Side-chain preferences of an antibody Fv modelled against a halobacterial protein

The starting design is an antibody Fv that sits across strands, loops and a helical surface of a Halobacterial output domain-containing protein from Halobacteria. The target sequence may represent a single domain of that protein.

Target: MSSVSNVVIRHRFDWSNTSPSSAIIAAIAAIENVNPMHLDLVLYRHIDPTALDTLVATDERIAVSFSLDDYLISIEGSDLTVRNR

Starting design: VH: EVQLVQSGAEVKKPGASVKVSCKASGYTFTSYFMHWVRQAPGQGLEWIGGIFPFKGTAKYRQKFQGRVTMTADTSTSTVYMELSSLRSEDTAVYYCARFLKDSGDDDDDYAFSVWGQGTLVTVSS VL: DVQVTQSPSSLSASVGDRVTITCRSSQSIDPSNLLLSLSWYLHKPGKAPQLLIYETSKLHSGVPDRFSGSGSGTDFTLTISSLQPEDFATYYCMQSNVMSATFGQGTKVEIK

The predicted pose of the binder on its target:
Amino acid sequence: MSSVSNVVIRHRFDWSNTSPSSAIIAAIAAIENVNPMHLDLVLYRHIDPTALDTLVATDERIAVSFSLDDYLISIEGSDLTVRNR
Amino acid sequence: EVQLVQSGAEVKKPGASVKVSCKASGYTFTSYFMHWVRQAPGQGLEWIGGIFPFKGTAKYRQKFQGRVTMTADTSTSTVYMELSSLRSEDTAVYYCARFLKDSGDDDDDYAFSVWGQGTLVTVSS
Amino acid sequence: DVQVTQSPSSLSASVGDRVTITCRSSQSIDPSNLLLSLSWYLHKPGKAPQLLIYETSKLHSGVPDRFSGSGSGTDFTLTISSLQPEDFATYYCMQSNVMSATFGQGTKVEIK
């Protein structure tokens, strides 16, 4: 079982109301106290936001994980998890 | 056991600065936000600001912007709040509090579940 | 800045009474507002504040079930179903996100 000791955020979302890409940007912007507009560009370099949003919307069993700078981003069902590394 | 232990009471003159420490134990220091809250006599609770120790980034209530600095020392798991240009209105008990983001428990999300014991700062001429 | 207003500012009550405190926020807390939360605290002189309710209605571990929270949008309520002697204190609601927080001005619950 994965340790939760380095989890910064875990939050359950309703993906019909909020897109996964928007949720990731909002979480990182809040953690780092930065302009979300800058993070749009950063996210795009690490993962295709449209593809991510489509994939998660397709099936609640989908699990996606990727690195974004100093963070590991995970989406599992309704849950967004951000870990610091 | 999660604990936040603050430095002792301070007496200061107007115009001076005070630096209060909050030493954390029992958890992963760099994965949790640390916040500072105060209560002046006869007043309610007032949020001052917060810091994310992993990045050292801080955000302050606008009222305190320019007078407060928060820092974190990851080697000692300690957060500091320094308030400058003290006035009599800054007389208060200052608390550090941990803003819970624990994903392994649905309890205490985005709320202050663990508090330091408080530090009385008295500003008198 | 977000403003959070509690009502009433104070109240007098007897042991066994039902007590209701309301909290109104200038910023709506709804599913589209990411990472926003509403929580309730109890505070007694000389002690650190105690978390009672988080995420609007969830009871913090160890808090008696006579405390309950409800609400949505901008309007929230803390209810104490049967006031006990240890419940005479000042109560605060707090709106927060990951890096910031705003407390209501507080509601003092006094013995009648």

All structures and binding outcomes here are computed predictions, and none comes from an experiment. Binder residues carry the prefix H: or L: for the heavy or light chain, and target residues carry none. Numbering is sequential along each chain and follows no antibody scheme.

In the starting model, H:F33 and H:F52 lie against V8 and I31, with H:F52 also reaching Y71. H:F54 meets D70, Y71, N84 and R85, and H:K55 forms salt bridges with E32 and D70. Nearby, CDR-H1 makes hydrogen bonds to S5 and N84. The light chain, through L:L34, L:L35 and L:V98, covers a patch that includes I9, H11, F13 and the helical alanines A26, A27 and A30. Each variant is made from, and compared with, the best design so far, called the current lead.

H:T30F replaces a CDR-H1 threonine whose backbone forms a hydrogen bond with N84. Predicted affinity shows no real departure from that of the starting design, which remains the current lead. The phenylalanine rests against N84 and the hydrogen bond disappears, so one modest interaction may simply be traded for another.

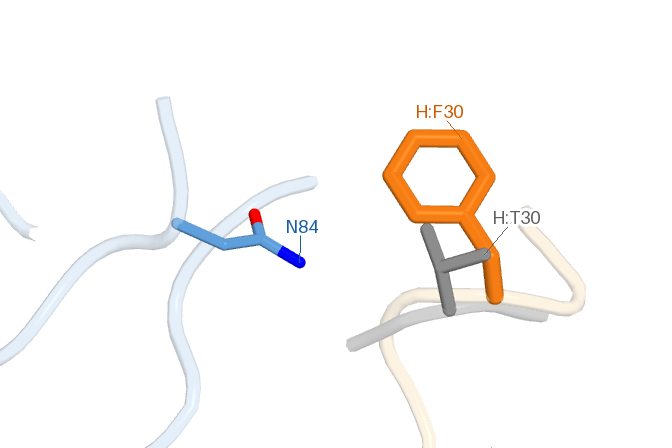
H:T30F beside N84, with the old side chain in gray, the new one in orange and the target residue in blue. These views use one predicted model apiece and draw its polar contacts as dashes; the text goes by what most predictions agree on, which may be fewer bonds.

L:L35F changes a CDR-L1 leucine that touches I9, H11 and A27. With this mutation, the binder is predicted to hold the target more tightly, and the variant becomes the current lead. The ring keeps those partners and adds F13 and A26, while the neighbouring L:L34 gives up T18 and A26. A broad aromatic side chain probably spans the space between strand and helix more fully than leucine does.

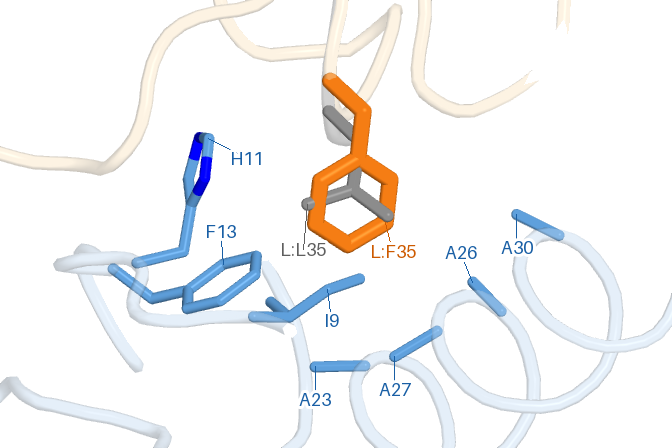
L:L35F among target residues including I9, H11, F13, A26 and A27.

H:F52Y adds a hydroxyl to the CDR-H2 ring that lies against V8, I31 and Y71. For this variant, the computed strength of binding falls sharply, and phenylalanine is retained. The complex cannot be modelled with confidence, so the tyrosine's contacts are unknown. One possibility is that this largely nonpolar site has neither room nor a hydrogen-bonding partner for the hydroxyl.

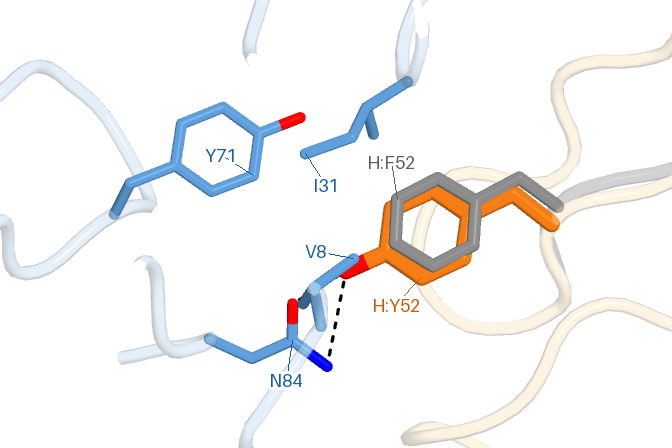
H:F52Y with target residues V8, I31, Y71 and N84.

H:F54Q puts a flexible amide in place of another CDR-H2 ring, which in the current lead touches D70, Y71 and N84. The variant underperforms the lead in predicted binding and is set aside. Glutamine reaches only N84, although L:L34 regains T18 elsewhere. The lost packing against D70 and Y71 is the likely cost.

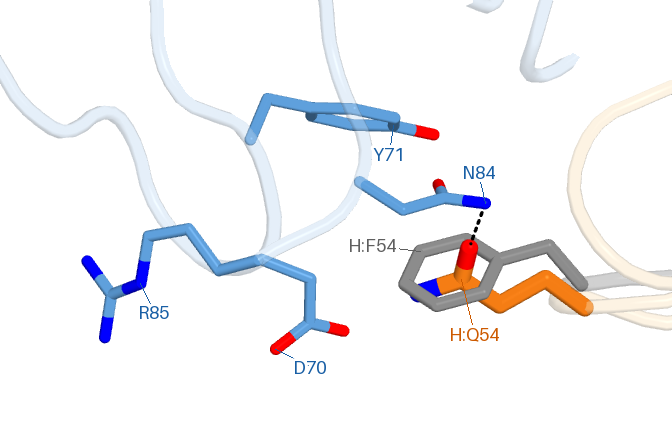
H:F54Q with target residues D70, Y71, N84 and R85.

H:F54T exchanges the same ring, with its contacts to D70, Y71 and N84, for a short, branched, polar side chain. The predicted outcome is a large loss of binding, and the lead is unchanged. No reliable arrangement of the complex emerges, but threonine is plausibly too small to cover the surface that phenylalanine occupies.

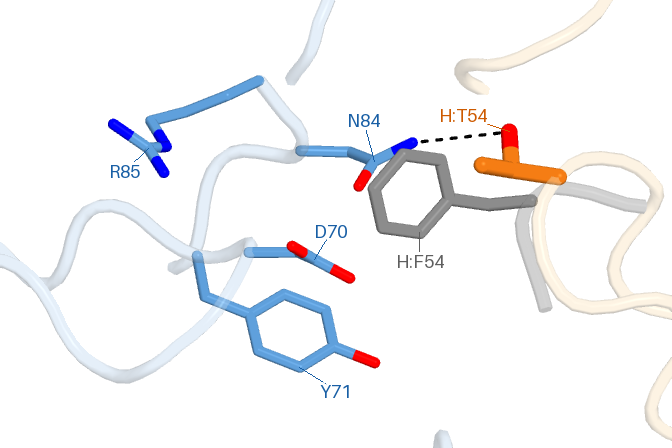
H:F54T shown near D70, Y71, N84 and R85 of the target.

L:N97Y alters a CDR-L3 asparagine that has no consistent contact with the target. Predicted affinity improves greatly, and the mutation joins L:L35F in the current lead. The tyrosine settles against A30, which L:F35 now also reaches, while H:S31 loses its hydrogen bond to the S5 backbone. Alanine leaves a helix surface open to large side chains, and the two rings may together cover it more completely.

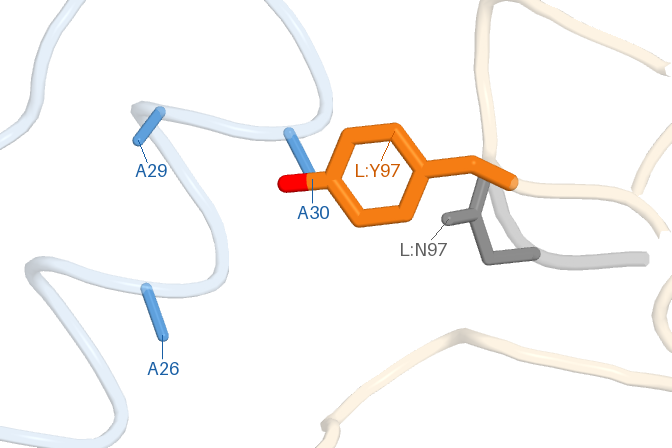
L:N97Y with target residues A26, A29 and A30.

L:F35I places a branched aliphatic residue where the CDR-L1 ring now touches I9, H11, F13, A26, A27 and A30. With isoleucine, the binder is expected to bind far less tightly, so the ring stays. Only the H11 contact survives at this position, and the Fv shifts on the target. H:Y110 loses its hydrogen bond and packing with H11, and L:Y97 leaves A30. New contacts from the H:A58 backbone to N33 and from L:V98 to I9 evidently do not compensate. Taken with the leucine result, this suggests that phenylalanine has a reach and shape that help seat the whole binder.

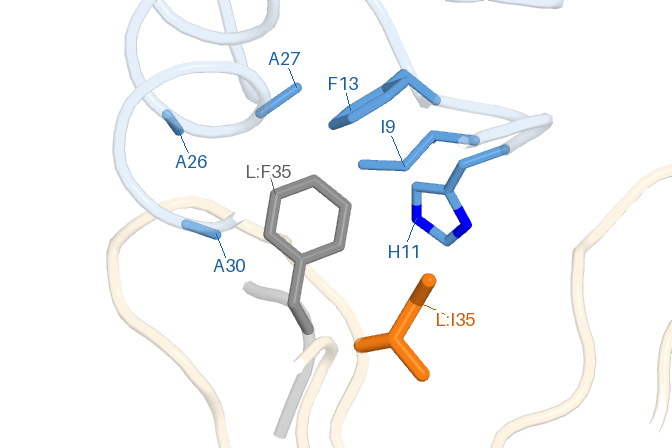
L:F35I among I9, H11, F13, A26, A27 and A30 of the target.

L:Y97L substitutes leucine for the CDR-L3 tyrosine resting on A30. The modelled strength of binding shrinks, and tyrosine is kept. Like the original asparagine, leucine makes no lasting contact with the target. Hydrophobicity alone therefore seems insufficient, and the length or flat face of the ring may be what matters.

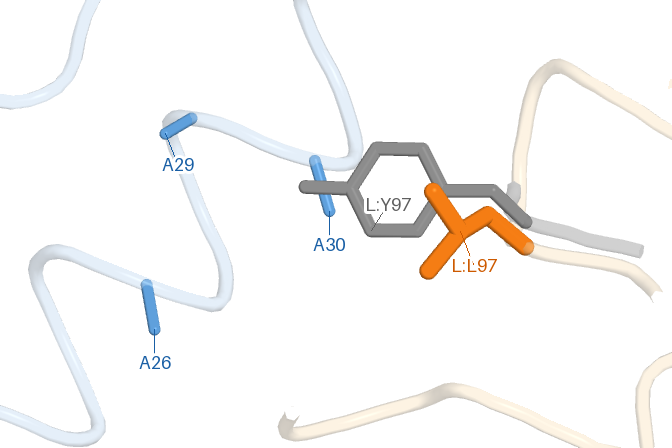
L:Y97L near target residues A26, A29 and A30.

H:A58T enlarges a CDR-H2 alanine that does not steadily engage the target. The variant roughly matches the current lead in predicted binding and is not carried forward. Its backbone forms a hydrogen bond with N33, which may bring little net benefit because both groups could otherwise bond to water.

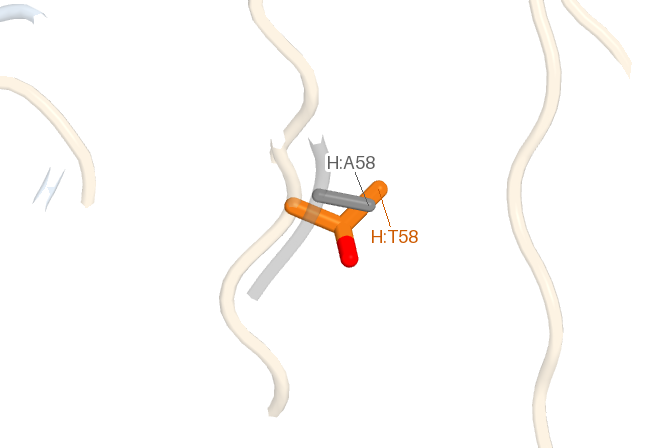
H:A58T, with no target residue close enough to be drawn.

H:F54Y keeps the aromatic ring that meets D70, Y71 and N84 and adds a hydroxyl at its tip. The computed outcome is a large loss of binding, leaving the lead as it was. Tyrosine preserves those contacts and even forms a hydrogen bond to the D70 backbone, while H:Y110 no longer packs against H11. These changes do not readily explain so large a decline, although the hydroxyl may carry a cost in desolvation or fit.

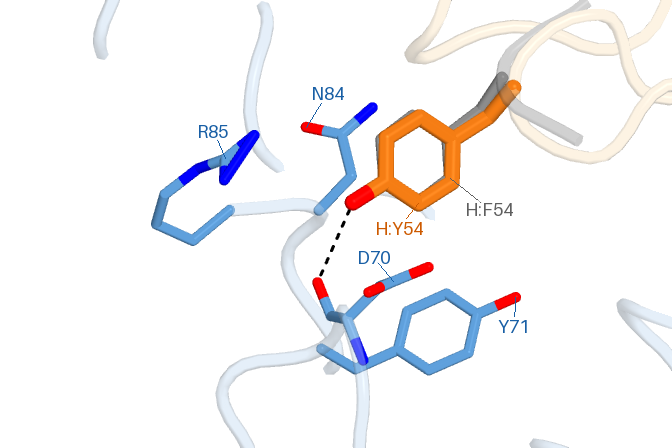
H:F54Y alongside target residues D70, Y71, N84 and R85.

H:F54I offers D70, Y71 and N84 a nonpolar, branched side chain in place of the ring. Predicted affinity declines steeply from that of the current lead, and the mutation is dropped. The model gives no dependable placement from which to read contacts. Since glutamine, threonine, tyrosine and isoleucine all fall short, the site appears to prefer a flat ring without a polar tip. Why glutamine costs the least is unclear.

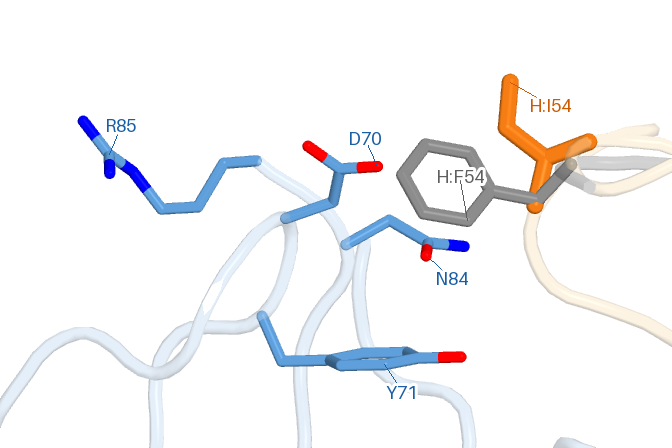
H:F54I with D70, Y71, N84 and R85 of the target.

L:M99F replaces a CDR-L3 methionine that lies against N33. With this mutation, the binder is predicted to bind less tightly, and methionine remains. The ring touches I31 as well as N33, and H:S31 recovers its hydrogen bond to the S5 backbone, but H:F33 loses contact with V8. A rigid ring may crowd the area around I31 that the heavy chain already occupies.

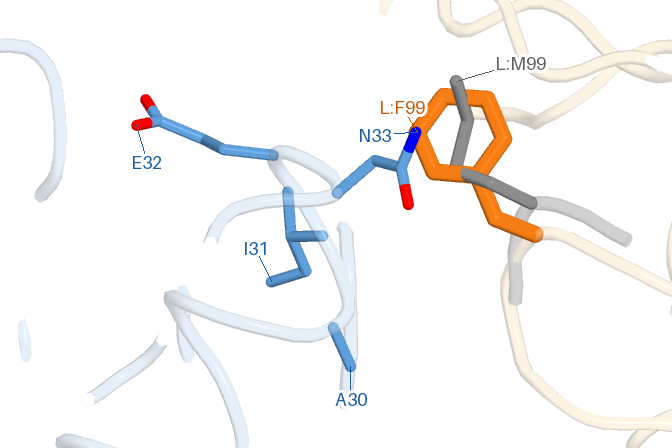
L:M99F beside target residues A30, I31, E32 and N33.

H:F33H introduces a smaller, polar ring at a CDR-H1 position that touches V8 and I31. For this variant, the predicted strength of binding grows, and it becomes the current lead. Histidine gives up V8 but stays against I31 and forms a hydrogen bond to its backbone. In addition, H:K55 gains packing against E32, and L:V98 against I31. The likely advantage is that histidine satisfies a backbone polar group while keeping some of the packing of a ring.

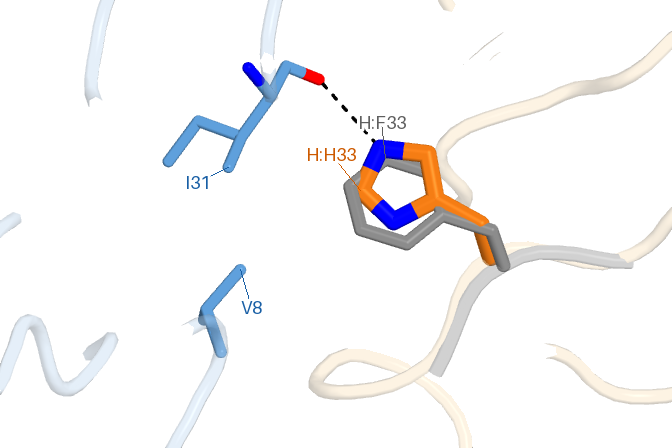
H:F33H with target residues V8 and I31.

H:L100I swaps one isomer for another at a CDR-H3 position with no stable target contact. In computed binding, the variant stands about level with the current lead, which is retained. Isoleucine likewise makes no steady contact, consistent with a position of little direct importance, and the loss of H:Y110 packing against H11 has no evident cost here.

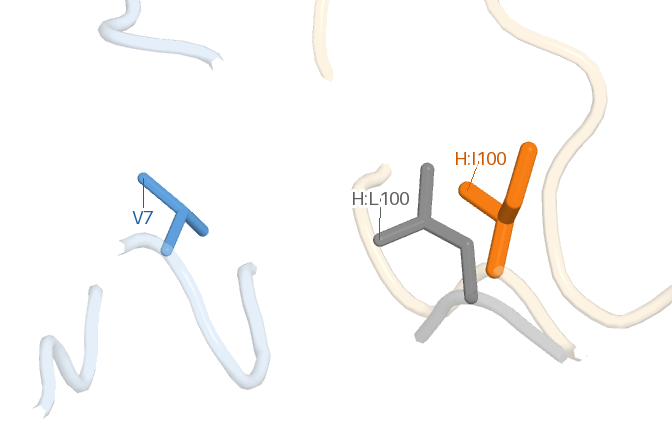
H:L100I near target residue V7.

H:T28L removes a CDR-H1 hydroxyl that forms a hydrogen bond to the S5 backbone. The predicted outcome is no real change in binding, and threonine stays. Leucine leans on N6 instead, and H:Y110 picks up a contact with I9. The new packing probably offsets the missing hydrogen bond.

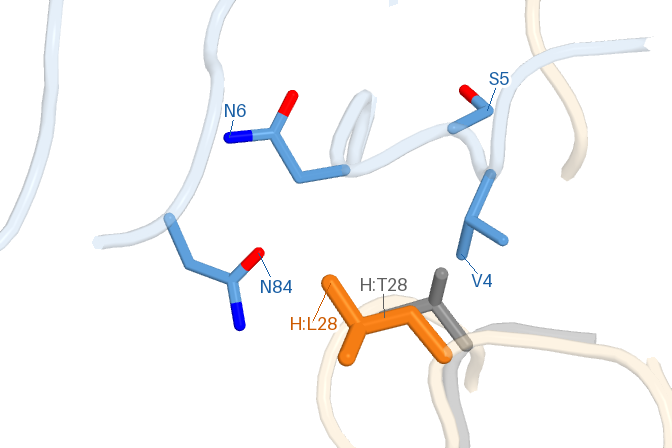
H:T28L with target residues V4, S5, N6 and N84.

The best design of the series is L:L35F+L:N97Y+H:F33H. It is predicted to bind far better than the starting design, and its interface is modelled with confidence.

Final design: VH: EVQLVQSGAEVKKPGASVKVSCKASGYTFTSYHMHWVRQAPGQGLEWIGGIFPFKGTAKYRQKFQGRVTMTADTSTSTVYMELSSLRSEDTAVYYCARFLKDSGDDDDDYAFSVWGQGTLVTVSS VL: DVQVTQSPSSLSASVGDRVTITCRSSQSIDPSNLFLSLSWYLHKPGKAPQLLIYETSKLHSGVPDRFSGSGSGTDFTLTISSLQPEDFATYYCMQSYVMSATFGQGTKVEIK

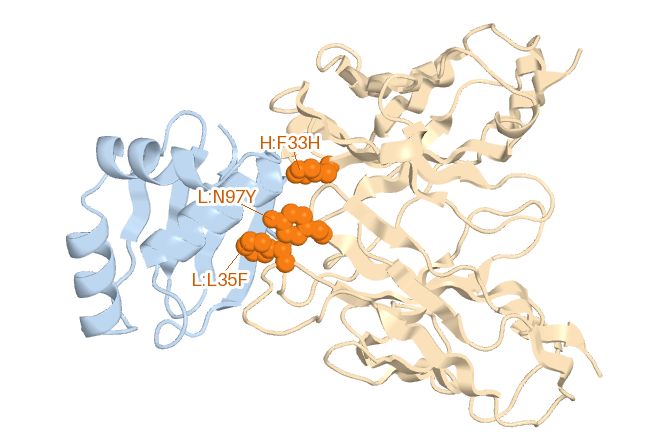
The whole final complex, with the target in pale blue, the binder in pale orange and the side chains that differ from the start as orange spheres.

Against this target, the predictions favor aromatic coverage of the nonpolar surface shared by strand and helix. Phenylalanine at L:35 bridges from I9, H11 and F13 to the helical alanines, and tyrosine at L:97 extends that cover over A30. On the heavy chain, they favor phenylalanine at H:52 and H:54, both against Y71, and histidine at H:33, where a ring can both touch I31 and bond to its backbone. Polar contacts complete the modelled interface, although no variant tests these positions directly. H:K55 pairs with E32 and D70, H:D102 pairs with R10, H:K101 and H:S103 make backbone hydrogen bonds with R10, and H:Y110 bonds to H11.

The predictions disfavor a hydroxyl on the ring at H:52 or H:54, smaller polar or aliphatic replacements at H:54, aliphatic residues at L:35 and L:97, and phenylalanine in place of the flexible methionine at L:99. Positions H:28, H:30, H:58 and H:100 tolerate the mutations tried without benefiting from them. An added contact or hydrogen bond is thus not enough by itself to improve predicted binding, which appears to depend on how well the shape and polarity of each side chain suit its site.